Client: My target is a haloacid dehalogenase from Syntrophobacterales, possibly just one domain of it, and I have a 68-residue minibinder.

Target sequence: MHPRELAYDIDGVVADTMAVLVELARDRYGVSGLRKDDLRQYDLHQCVPLDRETVDELICLTLDDEHTGRVPAMPGAPELLTELAAHGPLRFVTARIWPESIVRWLHATLPGVAGSHIQVIATGDPEAKLAVLHELGVRYFLEDRLETCELLARDGIQPLLFDQPWNRRPTTYPRISDWFDLRQRLRV

Starting binder: MTLAEVVAQLKAAGFTKLEIFRTVFYLYEDEDGDIRVGKNEYYPGLVERFAPFLDELNERLRRERAAQ

Backbone model:
């Protein structure tokens, strides 16, 4: 697979957003002992032990400007992405409703990549990713959400499932264990 | 009108990000082109607060369509 054929999701793929969510669940909402490995469903209402209204608050707090600024990168992601930027612009597609802080986070996380080589498209809607990916002309998309992978696979985009606790179910999609594994699959 | 455009107008009208987040996935465009909030059993009072804004938005959208 060639790097120019690949686009990337951000949250749960490049950005370890759930690490901050788990910290906030503990520090703001008193949920002791919650770990990222306990988040075994994409729908957090089904795996975080708080009522729906409080989970919505937790998610919204996690995604705000302050807490987005504190998100760690997935190990190996900044290093590999910086190398891949030599082959053309990096293309990111996010469903975030308010993408401005995660866009700033990407630029801060990739200081060795020229700003013009960090291209971000925010759809606001996970289902809109498909049309954007076709317009970009990519063949592969690195994604952590199984429902999105299913949608993409039906319409000529090969999903690469980025391994996370919330997607560990049997699937036909290539599973990428981490950014070091992704490096082994690229032909540059 | 895209979802992102509706969200931006809700924000400009003074709705908080949390209020918008709680309802955004229930927003849809009906067959007449009007923006509606679907059934939201978790936040019915918030749906009621959106109604006057959506009425005004939909009236503006209808005028724009009629002017074409």
């Amino acid at each position: 697979m060639h790097p120019r054929e690949l686009a990337y999701d951000i949250d749960g793929v490049v950005a370890d957003t759930m690490a901050v969510l788990v910290e906030l669940a503990r520090d703001r909402y008193g949920v002791s002992g919650l770990r990222k490995d306990d988040l075994r469903q994409y729908d957090l209402h089904q795996c975080v032990p708080l009522d729906r209204e409080t989970v919505d608050e937790l998610i919204c707090l996690t995604l705000d400007d302050e807490h987005t600024g504190r998100v760690p990168a997935m190990p190996g992601a900044p290093e590999l992405l910086t190398e891949l930027a030599a082959h053309g612009p990096l293309r990111f597609v996010t469903a975030r409703i308010w993408p401005e802080s995660i866009v700033r986070w990407l630029h801060a996380t990739l200081p060795g990549v020229a700003g013009s080589h960090i291209q971000v498209i925010a759809t606001g809607d996970p289902e809109a990713k498909l049309a954007v990916l076709h317009e970009l002309g990519v063949r592969y998309f690195l994604e952590d959400r199984l429902e999105t992978c299913e949608l993409l696979a039906r319409d000529g985009i090969q999903p690469l499932l980025f391994d996370q606790p919330w997607n560990r179910r049997p699937t036909t999609y290539p599973r990428i264990s981490d950014w070091f594994d992704l490096r082994q699959r690229l032909r540059v | 009108m895209t979802l992102a455009e509706v969200v931006a107008q809700l924000k400009a009208a003074g709705f908080t990000k949390l209020e918008i987040f709680r309802t955004v996935f229930y927003l849809y465009e009906d067959e007449d082109g009007d923006i509606r909030v679907g059934k939201n059993e978790y936040y019915p009072g918030l749906v009621e607060r959106f109604a006057p804004f959506l009425d005004e938005l939909n009236e503006r959208l209808r005028r724009e369509r009629a002017a074409q």

What is the site like?

Consultant: One part is a helix carrying R52, the acidic E53, D56 and E57, and the nonpolar I59 and C60. Beside it lies a loop with I97 and W98. The binder's L18, F21, R22, Y42 and Y43 meet the helix, while its V7, K17, I20 and V24 meet the loop. All structures and binding changes here are computed by a model, and none is measured.

Client: Taking the starting binder as the incumbent, what does Y42D do?

Consultant: Predicted affinity falls. The binder's Y42, in a loop, rests against the target's R52. Aspartate keeps that contact and adds a salt bridge, and the binder's L18 picks up the target's D56. Even so, the charge pair apparently cannot replace the broad surface an aromatic ring offers arginine. The incumbent stays.

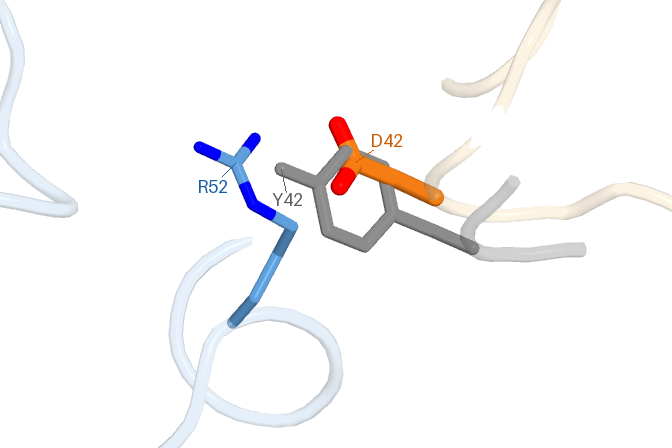
Y42D beside the target's R52, with the old side chain gray, the new one orange and target residues blue. Only one of the repeated predictions is pictured each time, with dashes for its possible hydrogen bonds; the text follows the consensus of the predictions, so the two can differ.

Client: What about F25K, in the binder's second helix?

Consultant: It is predicted to boost binding. Neither phenylalanine nor lysine makes a lasting contact with the target here, so the contacts don't explain the gain. Extra positive charge may suit a largely acidic site, though that is a guess. This variant becomes the incumbent.

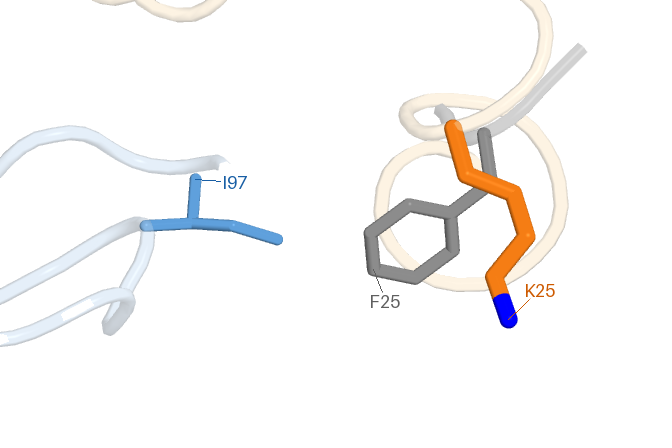
F25K with the target's I97.

Client: And V7K together with Y43N?

Consultant: Predicted affinity falls sharply, and the model no longer places the binder reliably. In the incumbent, V7 on the first helix nestles against the target's I97 and W98, while Y43, in a loop, lies against the target's E53 and hydrogen bonds to D56. Lysine puts a charge at a greasy patch, and asparagine lacks tyrosine's reach. Either could be responsible, and neither is kept.

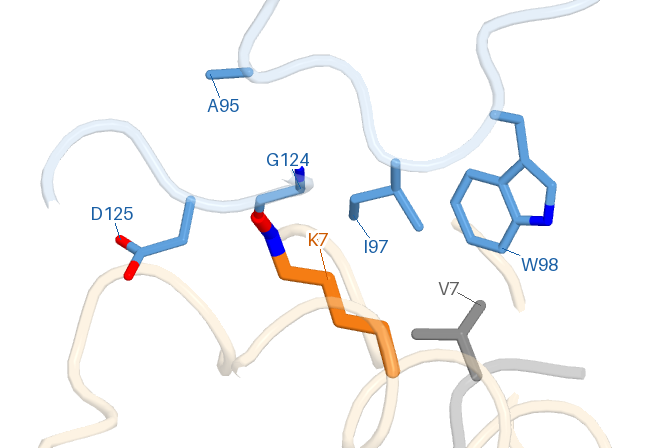
V7K near the target's I97, W98, G124 and D125.

Client: How does A12E fare?

Consultant: Predicted affinity is essentially unchanged. This position on the binder's first helix has no persistent contact with the target as either alanine or glutamate, which probably explains why the charge is tolerated. The incumbent remains, with A12.

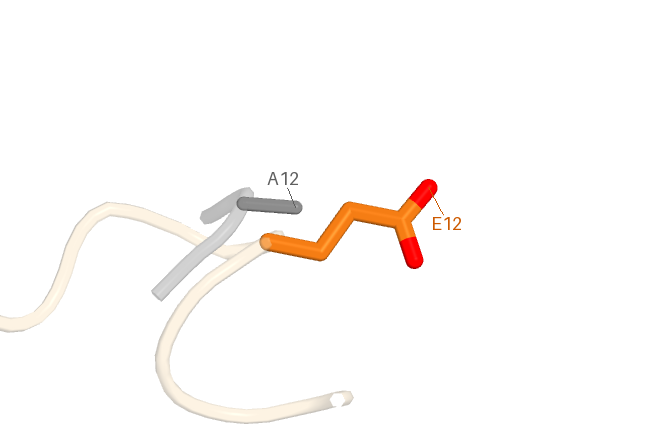
A12E, with no target residue near enough to draw.

Client: What happens with F21W?

Consultant: That mutation is computed to be unfavorable. The incumbent's F21, on the second helix, sits against the target's D56, I59 and C60. Tryptophan holds the first two but loses C60, suggesting that its larger ring system cannot settle as neatly against the target helix. Phenylalanine stays.

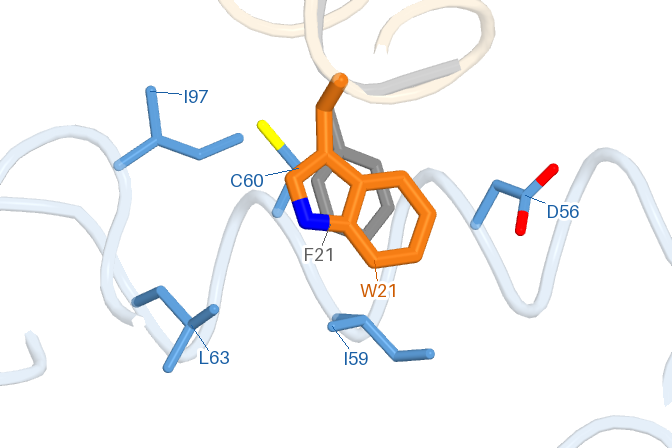
F21W among the target's D56, I59, C60, L63 and I97.

Client: And F21V?

Consultant: It is expected to reduce affinity greatly, and the binder's placement becomes uncertain. Valine is hydrophobic too, but short and branched, so it probably cannot span the target's D56, I59 and C60. Together with the tryptophan result, this implies that size and shape both matter here. The incumbent is unchanged.

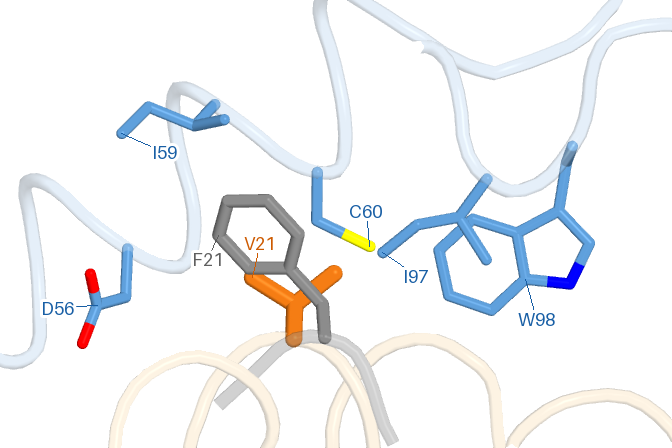
F21V with the target's D56, I59, C60, I97 and W98.

Client: What comes of combining V7A and I20L?

Consultant: The pair is predicted to diminish binding. Alanine only grazes the target's I97 and W98, where valine makes solid contact. Leucine, on the second helix, still meets W98 as isoleucine does. Elsewhere, the binder's L3 reaches the target's D125, and its K25 comes near the similarly charged R52. Thinner hydrophobic contact at position 7 is a plausible cause, but the two mutations cannot be separated. Both are dropped.

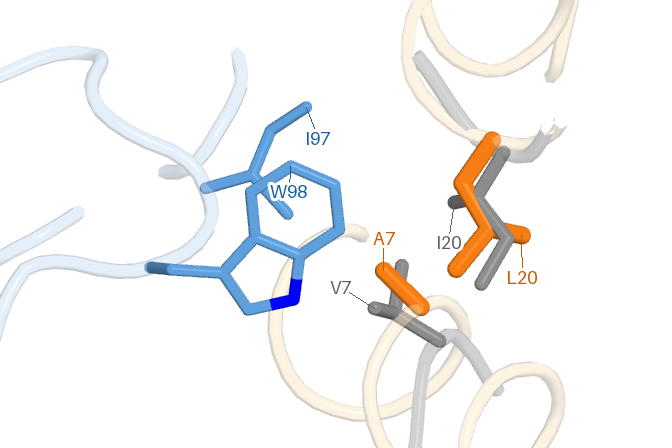
V7A and I20L beside the target's I97 and W98.

Client: What does Y43R do?

Consultant: Predicted affinity falls steeply. Arginine might seem a natural partner for the target's E53 and D56, yet it engages neither consistently, so tyrosine's ring contact and hydrogen bond both disappear. The binder's L18 gains contact with D56 and its R22 with E53, without making up the loss. The incumbent keeps Y43.

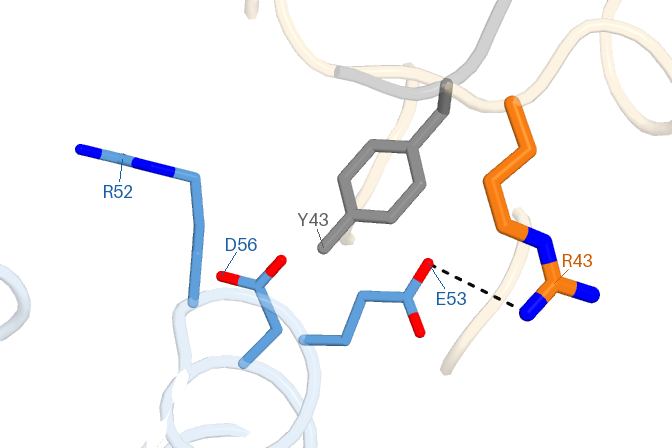
Y43R near the target's R52, E53 and D56.

Client: How about K17R with F50M?

Consultant: Together they are computed to be favorable. At position 17 on the second helix, arginine lies against the target's W98, as lysine does. Position 50, on the third helix, has no regular target contact before or after. Arginine's flat, charged end may suit the tryptophan ring better, but the contacts don't show a cause, and neither mutation can take the credit alone. Both join F25K in the new incumbent.

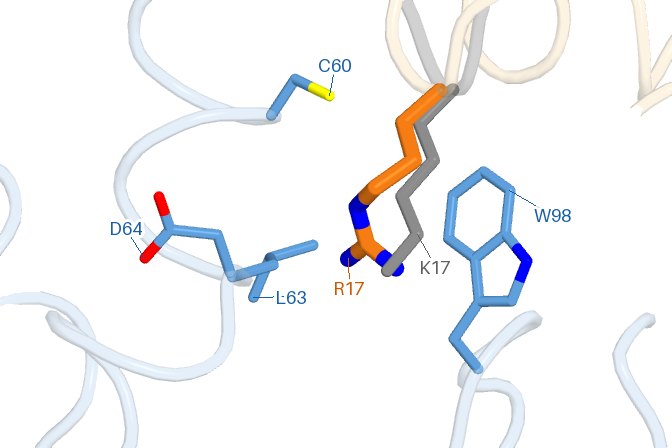
K17R with the target's C60, L63, D64 and W98.

Client: And F21K paired with Y43N?

Consultant: A large drop in affinity is predicted, with no dependable binding arrangement. The binder gives up two aromatic rings: F21 against the target's D56, I59 and C60, and Y43 against E53 and D56. Lysine is probably a poor match for that partly nonpolar surface, and asparagine may be too short for tyrosine's hydrogen bond. Their separate effects are unknown, and the incumbent stands.

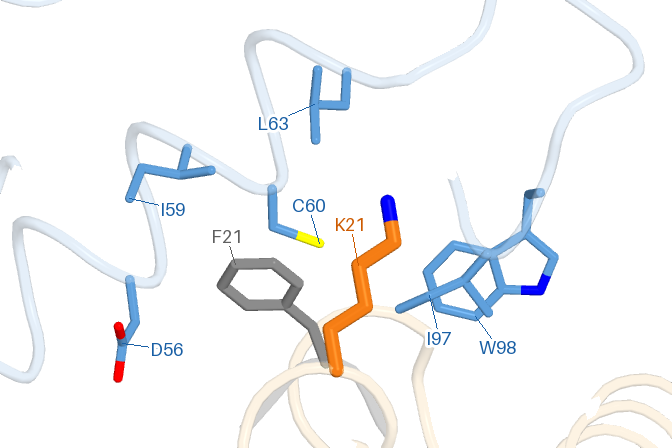
F21K, overlaid on the earlier design's pose, with the target's D56, I59, C60, L63, I97 and W98.

Client: What about L18N and I20M, both on the second helix?

Consultant: They are expected to reduce affinity severely, and the model cannot settle on where the binder sits. The incumbent's L18 covers the target's E57 and C60, and its I20 leans on W98. Asparagine removes hydrophobic surface and is less at home in a helix, while methionine is more flexible than isoleucine. Either or both could unsettle the interface, and neither is carried forward.

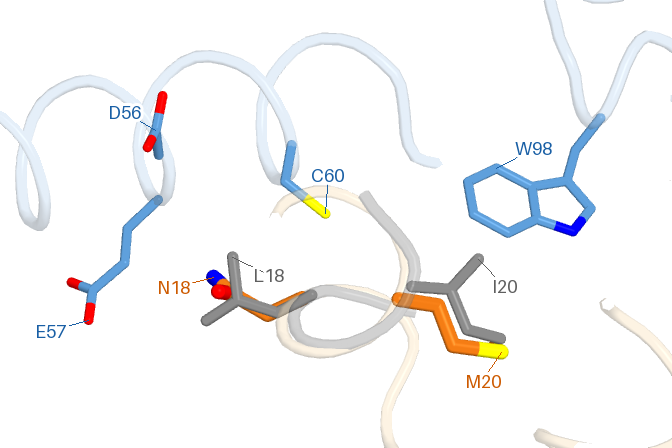
L18N and I20M with the target's D56, E57, C60 and W98.

Client: What does A4L do on the first helix?

Consultant: Predicted affinity rises. Alanine has no steady hold on the target, whereas leucine reaches A122, on a target strand. The binder's L3 also gains contact with the target's D125, and its R22 adds a salt bridge to D56. The longer nonpolar side chain seems to extend the interface at its edge while preserving the center. A4L enters the incumbent.

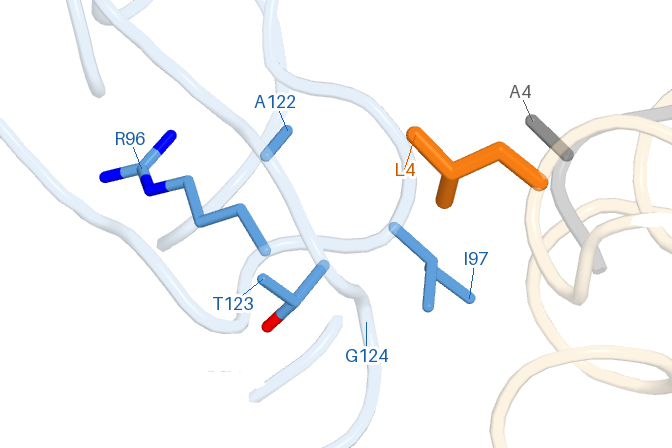
A4L near the target's R96, I97, A122, T123 and G124.

Client: And Y43E?

Consultant: It is predicted to diminish binding. In place of tyrosine's contact with the target's E53 and hydrogen bond to D56, glutamate puts a negative charge close to E53, where repulsion is likely. The binder's R22 trades its hydrogen bond to the E53 backbone for a salt bridge with that residue, and both L18 and F21 lose the target's C60. The incumbent holds.

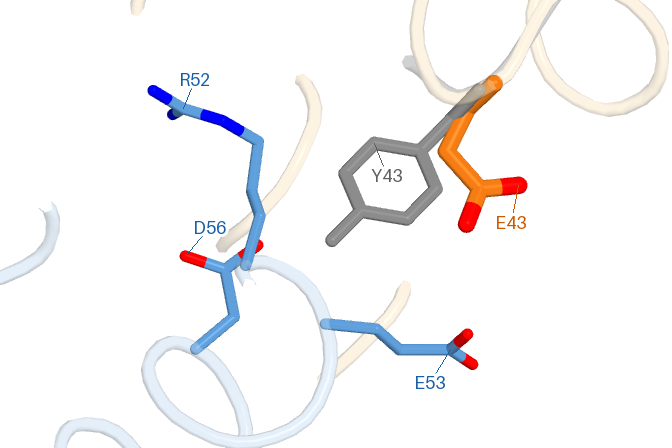
Y43E beside the target's R52, E53 and D56.

Client: How does L18F compare?

Consultant: It is computed to be strongly unfavorable. Phenylalanine touches the same target residues as leucine, now D56, E57 and C60. However, the binder's R22, one helical turn away, loses its hydrogen bond to the E53 backbone and its salt bridges to D56 and E57. The bulkier ring probably disturbs that network, and a new salt bridge from the binder's R17 to the target's D65 does not compensate. Leucine stays.

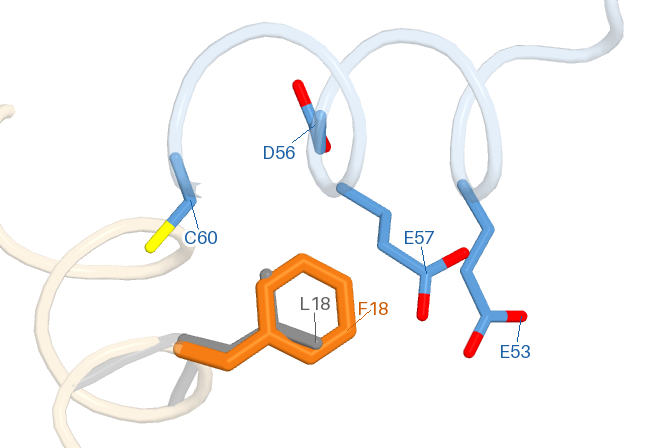
L18F with the target's E53, D56, E57 and C60.

Client: What does Y43R do in the current incumbent?

Consultant: Predicted affinity falls, though less steeply than in the earlier background. Arginine only brushes the target's E53 and does not replace the hydrogen bond to D56, and the binder's V7 loses the target's I97. Since both charges fare poorly here, tyrosine's shape and hydroxyl appear to matter more than charge. Y43 is retained.

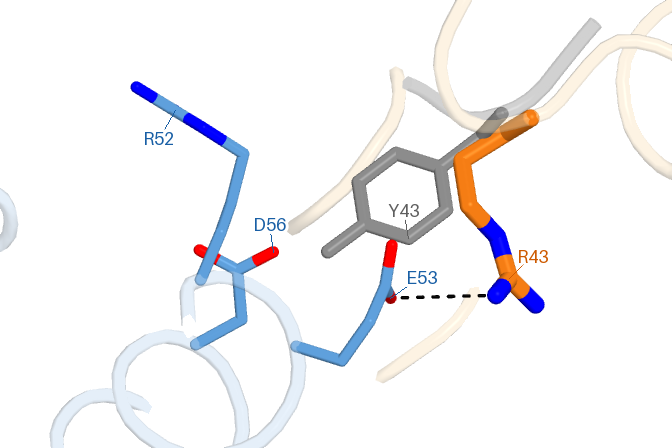
Y43R with the target's R52, E53 and D56.

Client: And I20Y?

Consultant: It is expected to reduce affinity substantially. Tyrosine keeps isoleucine's contact with the target's W98 and adds I97. The binder's L4 also reaches the target's G124, and its R17 pairs with D65. Along the target helix, though, L18 loses D56, F21 loses C60, R22 loses its salt bridge to D56, and K25 approaches the positive R52. The large ring seems to shift the binder away from its better fit, so the incumbent keeps I20.

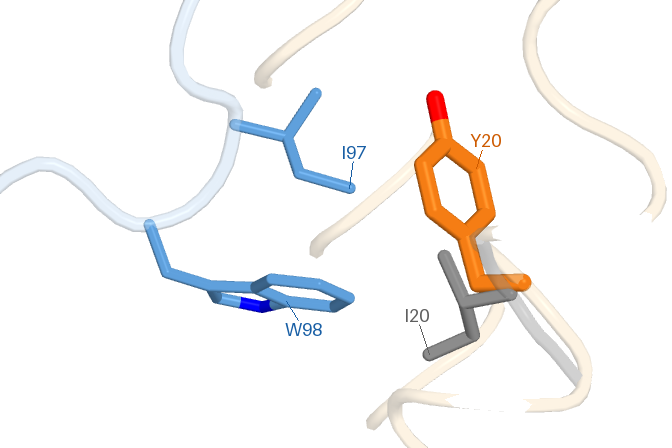
I20Y beside the target's I97 and W98.

Client: Which design comes out best overall?

Consultant: The one carrying A4L, K17R, F25K and F50M. Its predicted binding is far better than the starting binder's, and its interface is modelled with confidence.

Final binder: MTLLEVVAQLKAAGFTRLEIFRTVKYLYEDEDGDIRVGKNEYYPGLVERMAPFLDELNERLRRERAAQ

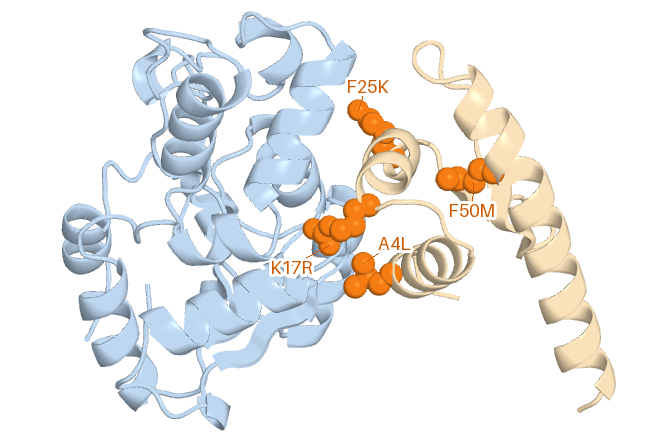
The whole final complex, with the target pale blue, the binder pale orange and side chains that differ from the start as orange spheres.

Client: So what does this target want from a binder?

Consultant: Along the target helix, the predictions favor leucine at binder position 18 and phenylalanine at 21, both reaching C60, with R22 bonding to the E53 backbone and to D56 and E57. They favor tyrosine at 42 against R52, and at 43 against E53 and D56.

At the target's I97 and W98, the preferred design uses compact hydrophobic side chains, V7, I20 and V24, with R17 along the tryptophan. Leucine at 4 extends the interface to A122. K25 is favored without a clear contact, and R17 and M50 are supported only as a pair.

The predictions argue against bulkier rings at 18, 20 and 21, a small side chain at 21, and charged replacements for the two tyrosines. A new salt bridge or extra contact is not expected to help if it costs the close fit along the target helix.